# Fitting a helical minibinder to plu3602

A binding site that mixes hydrophobic side chains with carboxylates poses a chemical problem: the binder must cover the nonpolar surface without stripping water from charges it cannot pair. The UPF0149 protein plu3602 of *Photorhabdus laumondii* subsp. *laumondii* presented such a site to an 85-residue minibinder.

Target sequence: MSIQNSLPDYQSFDETLHQQSVALTAAEMHGLISGLLCGGNRDSSWQVLVHDLANDGLAFSHPLAQKLRELREITFESLDDSNFAFGLLLPDEEDNVFERADALAGWVNHFLLGLGVAQPKFADRKEISEIIGDLRNIGLLGYEEGDDQEELSQALEEVLEYVQVAAQLCYIAFTEPKTVLIAKNDKPTLH

Starting binder: PKQYEFSLMFSIHLMQAAFRLIKEMKDNESEKVKKWKEAMSEFILKIFEKHAPNLDLFVKVFGESGENSEEDDAEVLAFIEERQQ

All structures and outcomes were computed rather than measured, with effects on binding judged from the interfaces of predicted complexes.

In the starting model, the binder's first helix laid Phe10, Leu14, Ala17 and Leu21 along a target surface that included Ile131, Tyr162 and Leu169. Its second helix placed Trp36 and Met40 against target Ile172. Each mutant was made from, and compared with, the working design, the highest-ranked sequence up to that point.

## Arg20 to Asn, Asp27 to His, Asn28 to Gln and Lys32 to Phe

This mutant ranked about level with the start and was set aside. Salt bridges from Arg20 to target Glu130 and from Lys32 to target Asp80 disappeared, while Phe32 settled against target Asp80, Asp81, Ser82 and Ile172. New packing may have offset the lost charge pairs, although the whole binder also shifted.

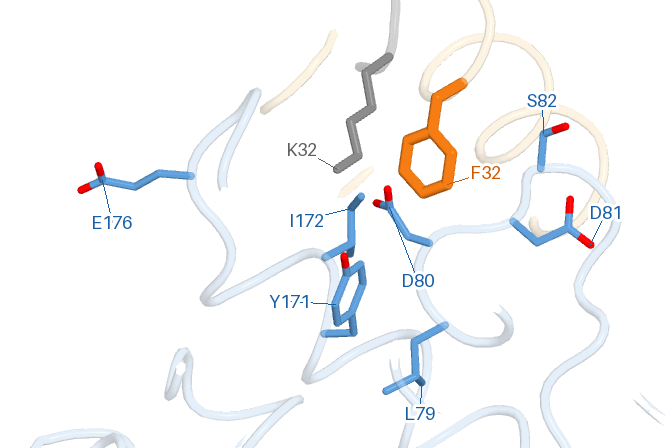
Lys32 to Phe near target Asp80, Ser82 and Ile172, with the old side chain gray, the new one orange and target residues blue. These views use one predicted model apiece and draw its polar contacts as dashes; the discussion ignores those that don't recur across predictions.

## Glu31 to Arg

Reversing this charge was predicted to be tolerated, and the working design stayed unchanged. Neither side chain made lasting contact with the target from this position on the second helix.

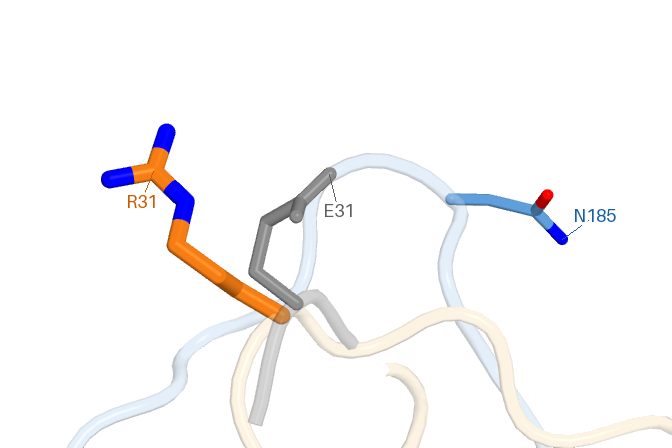
Glu31 to Arg, shown with target Asn185.

## Gln3 to Tyr

Tyrosine gave a better predicted binder, which became the working design. Gln3, near the start of the first helix, had lacked a stable partner, whereas Tyr3 reached target Leu141, Leu152, Leu156 and Val159. Binder Phe6 also gained packing. The ring probably helped by extending the interface over nonpolar surface.

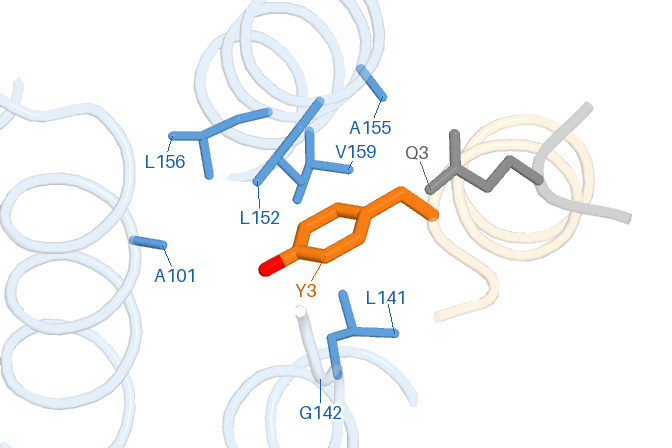
Gln3 to Tyr, with the old binder superposed on the new pose, near target Leu141, Leu152, Leu156 and Val159.

## Ser7 to Phe

This substitution left the ranking essentially unchanged and was not kept. A hydrogen bond to target Glu158 gave way to packing against target Ala155, Glu158 and Val159. Meanwhile, binder Tyr3 lost its leucine contacts, so gains and losses may have cancelled.

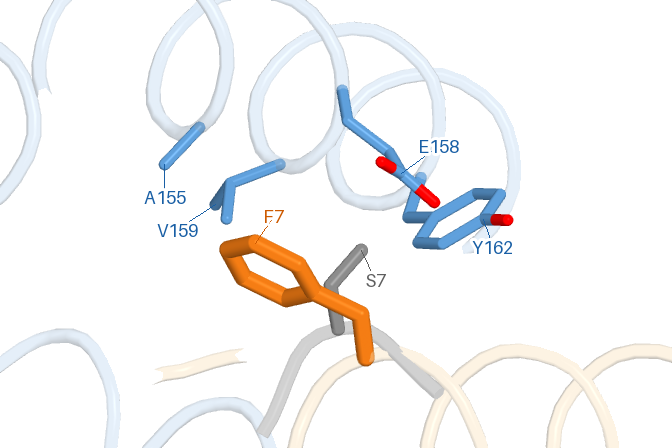
Ser7 to Phe beside target Ala155, Glu158 and Val159.

## Phe10 to Tyr

The added hydroxyl was predicted to be damaging, so Phe10 stayed. Phenylalanine had contacted target Ile131, Asp134, Ile138, Tyr162, Val163 and Ala166; tyrosine retained only Asp134 and Tyr162, and binder Phe6 lost packing too. Burying a hydroxyl without a hydrogen-bond partner is costly, which may explain the retreat from this largely nonpolar pocket.

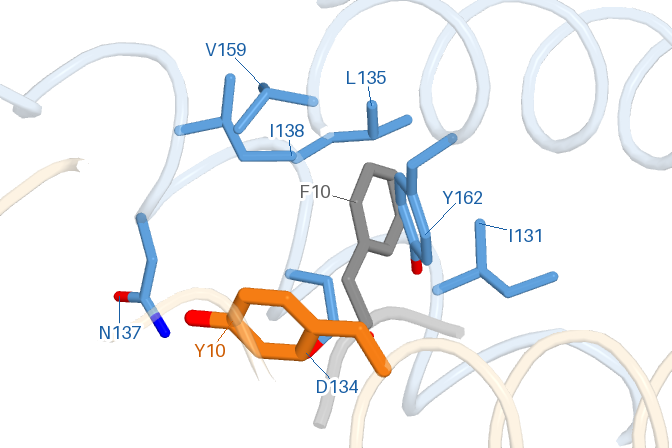
Phe10 to Tyr among target Ile131, Asp134, Ile138 and Tyr162.

## Phe10 to Leu, Ser11 to Arg, Asn28 to Asp and Asp73 to Leu

The combination ranked higher and was carried forward. Ser11 had rested against target Tyr162, whereas Arg11 formed a salt bridge with target Glu161 and a hydrogen bond to the backbone of target Glu158. Leu10 kept only target Asp134 and Tyr162, Asp28 grazed target Pro177 from a loop, and position 73 remained off the interface. Pairing arginine with the acidic edge was a plausible source of the gain, but no mutant isolated it.

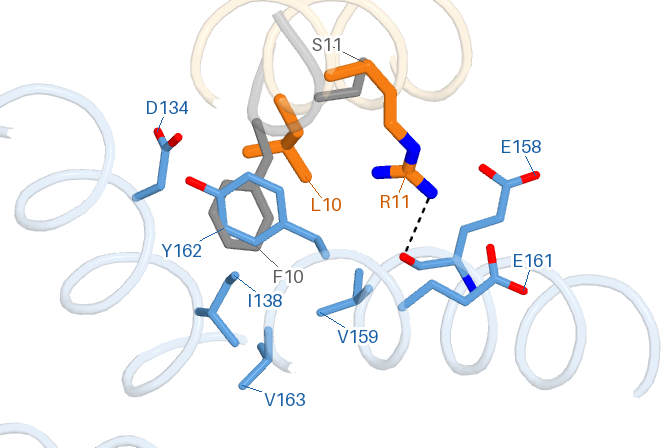
Phe10 to Leu and Ser11 to Arg with target Asp134, Glu158, Glu161 and Tyr162.

## Arg11 to Asp, Ala18 to Ser and Trp36 to Tyr

This mutant was a poorer predicted binder and was dropped. Asp11 lost the arginine's interactions and brought negative charge toward an acidic surface, while Ser18 loosened the contact with target Leu169. Tyr36 gained hydrogen bonds, including to target Glu176, but surrendered packing with target Tyr171, Thr175 and Pro177. Any of these losses could have contributed.

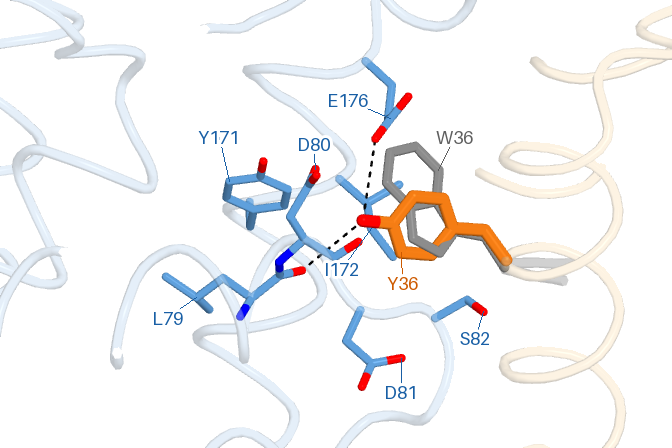
Trp36 to Tyr near target Asp80, Tyr171, Ile172 and Glu176.

## Ala17 to Phe, Asp28 to Arg, Lys35 to Gln and Trp36 to Glu

Together these ranked slightly lower and were not retained. Phe17 reached beyond alanine's partners, target Ile128 and Ile131, to others including Leu169 and Ala173. Glu36, however, lost target Tyr171 and sat near the like charge of target Glu176. Arg28 and Gln35 made only glancing contacts. Added packing at position 17 may have partly compensated for removing the tryptophan.

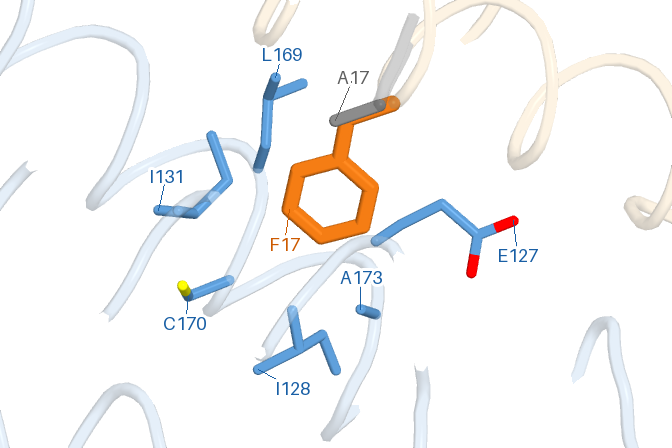
Ala17 to Phe among target Ile128, Ile131, Leu169 and Ala173.

## Leu10 to Asn, Leu14 to Phe, Lys32 to Asn and Lys35 to Gln

These substitutions were predicted to be severely damaging and were discarded. The binder could not be placed reliably, so its new contacts were unknown. Leu14 had fitted among target Ile131, Tyr162, Val165 and Ala166, where a rigid ring might cause crowding. Making position 10 polar and removing the lysines that met target Asp80 and Ser82 may also have mattered.

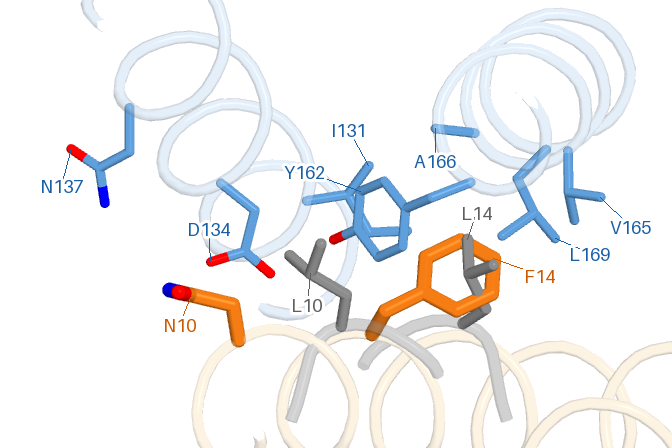
Leu14 to Phe and Leu10 to Asn, shown with target Ile131, Asp134 and Tyr162.

## Tyr3 to Glu, Phe6 to Trp and Ser7 to Phe

The result was a better predicted binder, adopted as the working design. By this stage Tyr3 had packed only against target Ala155, and Phe6 had no persistent partner. Glu3 scarcely reached the target, but Trp6 engaged target Val159, and Phe7 replaced serine's hydrogen bond with packing against target Ala155 and Glu158. Binder Arg11 also gained a salt bridge to that glutamate. Since Ser7 to Phe alone had been neutral earlier, any benefit from it apparently depended on its neighbors.

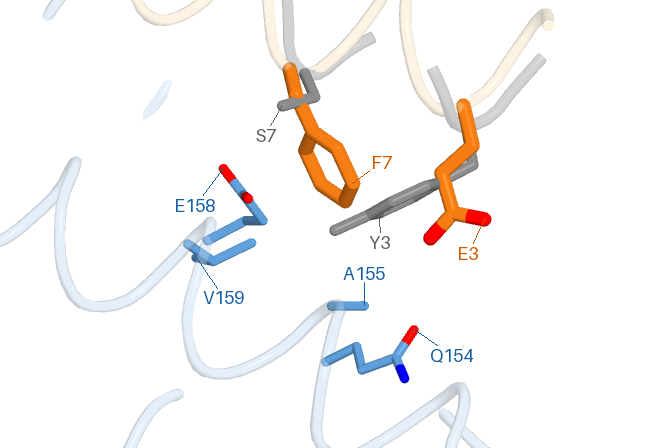
Ser7 to Phe and Tyr3 to Glu beside target Ala155, Glu158 and Val159.

## Val33 to Ala, Phe43 to Gln, Leu55 to Tyr and Ser65 to Thr

This set was predicted to be tolerated, without displacing the working design. Ala33 preserved the contact with target Pro177, and position 43 exchanged target Val165 for target Phe84. Positions 55 and 65, on the third helix, had little or no contact before or after, consistent with a peripheral role.

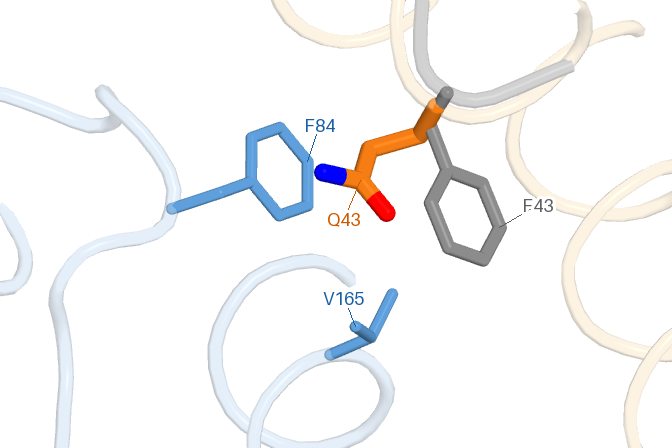
Phe43 to Gln with target Phe84 and Val165.

## Phe7 to Lys, Leu14 to Ile and Ala17 to Leu

The mutant ranked lower and was set aside. Lys7 formed a salt bridge with target Glu158, but binder Arg11 lost its bridges to target Glu158 and Glu161, perhaps through competition between the cations. Ile14 kept leucine's partners, while Leu17 left target Ile131 and reached target Glu127 and Leu169. The separate effects could not be resolved.

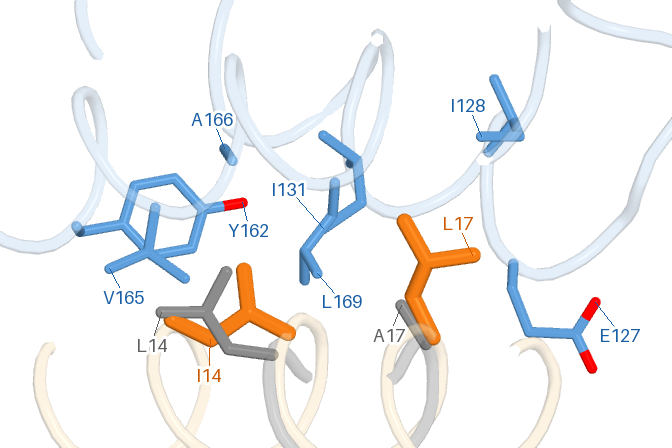
Leu14 to Ile and Ala17 to Leu near target Ile128, Ile131, Tyr162 and Leu169.

## Glu3 to Tyr, Lys32 to Asn, Trp36 to Leu and Ser65 to Thr

A poorer predicted binder resulted, and nothing was carried forward. Asn32 traded the salt bridge with target Asp80 for a hydrogen bond to the backbone of target Leu181. Leu36 lost target Tyr171 and Thr175, suggesting that it could not span the surface covered by an indole. Tyr3 only brushed target Glu151, without recovering its earlier packing, and position 65 stayed marginal.

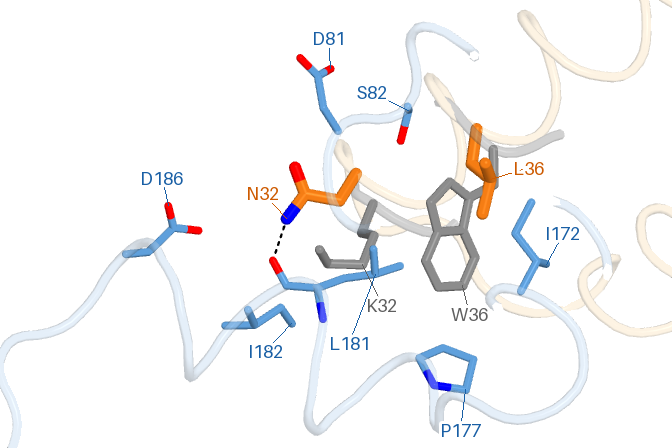
Trp36 to Leu and Lys32 to Asn with target Ser82, Ile172 and Leu181.

## Gln16 to Arg

Arginine made no appreciable difference to the ranking and was not adopted. Unlike the unengaged glutamine, it formed a salt bridge with target Glu130, but binder Arg20 lost its own bridge to that residue. The charge pair had seemingly just changed hands.

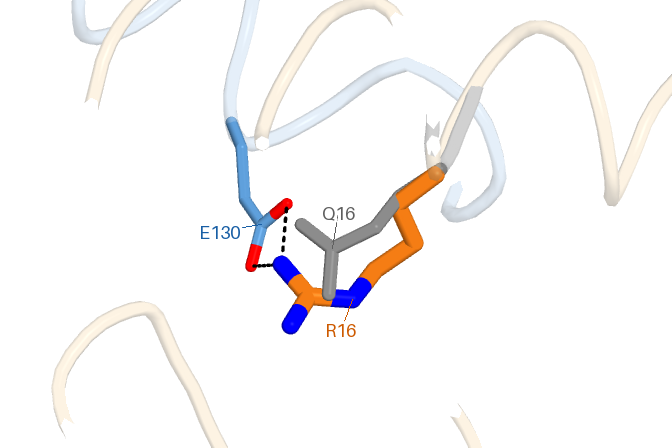
Gln16 to Arg beside target Glu130.

## Leu10 to His, His13 to Tyr and Leu14 to Phe

This mutant ranked far lower and was discarded. No dependable binding orientation emerged, so contacts could not explain the result. The substitutions removed both leucines that lay against target Tyr162, along with the histidine that hydrogen-bonded to target Asp134. As before, Phe14 came with a polar residue at position 10, so neither could be blamed alone.

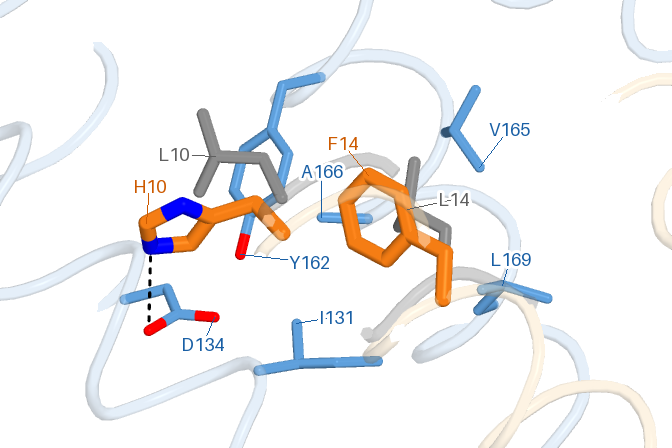
Leu14 to Phe and Leu10 to His, shown with target Ile131, Asp134 and Tyr162.

## Leu10 to Met, Leu14 to Ile, Leu21 to Val and Asp28 to Val

The combination was a much poorer predicted binder and was not kept. Met10 lost target Asp134, the shorter Val21 no longer reached target Leu169 or Ala173, and Val28 had no stable partner. Ile14 kept its neighbors, but binder Arg11 lost its bridge to target Glu161. All the leucine replacements were nonpolar, suggesting that shape mattered here as well as hydrophobicity.

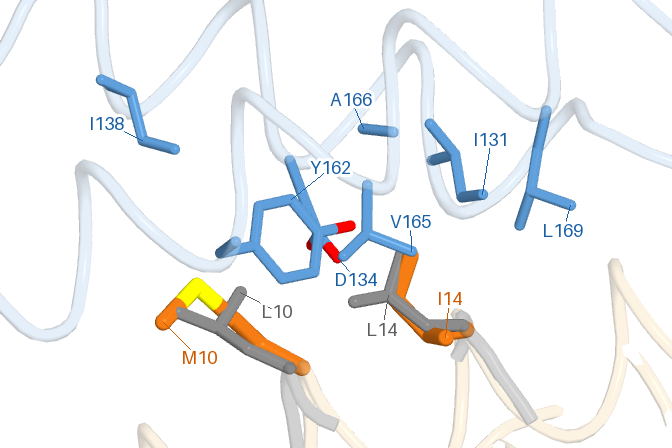
Leu14 to Ile and Leu10 to Met among target Ile131, Asp134, Tyr162 and Leu169.

## Phe7 to Tyr, Leu10 to Val and Arg20 to Tyr

These changes were predicted to be damaging, and the working design stood. Tyr7 merely skimmed the target, while Val10 retained leucine's partners. Tyr20 still lay against target Glu127 but lost the hydrogen bond to its backbone and the salt bridge to target Glu130. Looser packing and lost charge pairing may both have contributed.

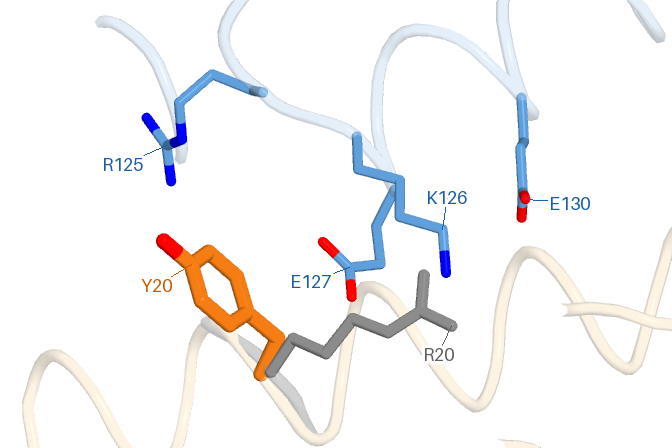
Arg20 to Tyr near target Arg125, Glu127 and Glu130.

## Val33 to Ala

Alanine ranked on a par with valine, which was retained. Both touched target Pro177, so the extra methyl groups appeared dispensable, in agreement with the earlier mutant containing Ala33.

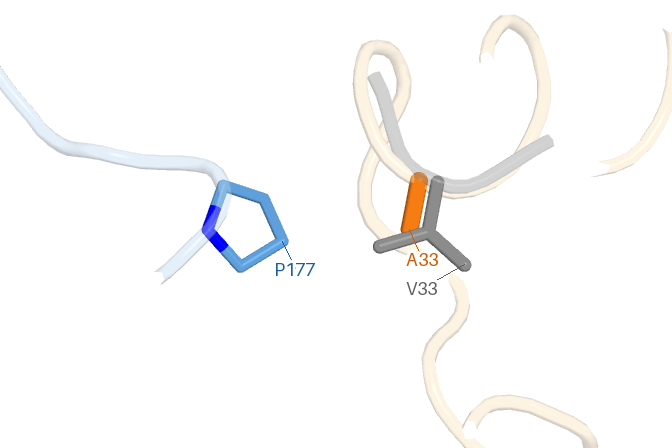
Val33 to Ala beside target Pro177.

## The final design and what the target favored

The best design was the mutant that introduced Glu3, Trp6 and Phe7, while inheriting Leu10, Arg11, Asp28 and Leu73. It ranked far above the start, and its interface was predicted with confidence.

Final binder: PKEYEWFLMLRIHLMQAAFRLIKEMKDDESEKVKKWKEAMSEFILKIFEKHAPNLDLFVKVFGESGENSEEDLAEVLAFIEERQQ

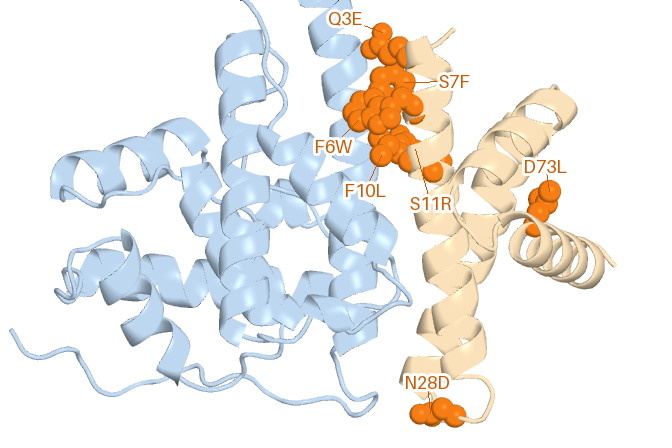
The whole final complex, with the target pale blue, the binder pale orange and side chains that differ from the start as orange spheres.

The predictions favored a closely fitted nonpolar face on the binder's first helix, with leucines at positions 10, 14 and 21 covering target Tyr162, Ile131 and Leu169. Aromatic residues at binder positions 6 and 7 extended this face toward target Ala155 and Val159. On the second helix, the broad ring of Trp36 covered target Tyr171 and Ile172. Along the edges, the favored designs paired binder Arg11 with target Glu158 and Glu161, binder His13 with target Asp134, and binder Arg20 with target Glu130, although Arg20 was once replaced without a net penalty.

Binder positions 16, 31 and 33 tolerated the changes tried. The predictions disfavored polar side chains at position 10, reshaping the central leucines, an acid at position 11 and smaller residues at position 36. Among these unfavorable changes, only Phe10 to Tyr was tested alone, so the other cautions rested on combined substitutions.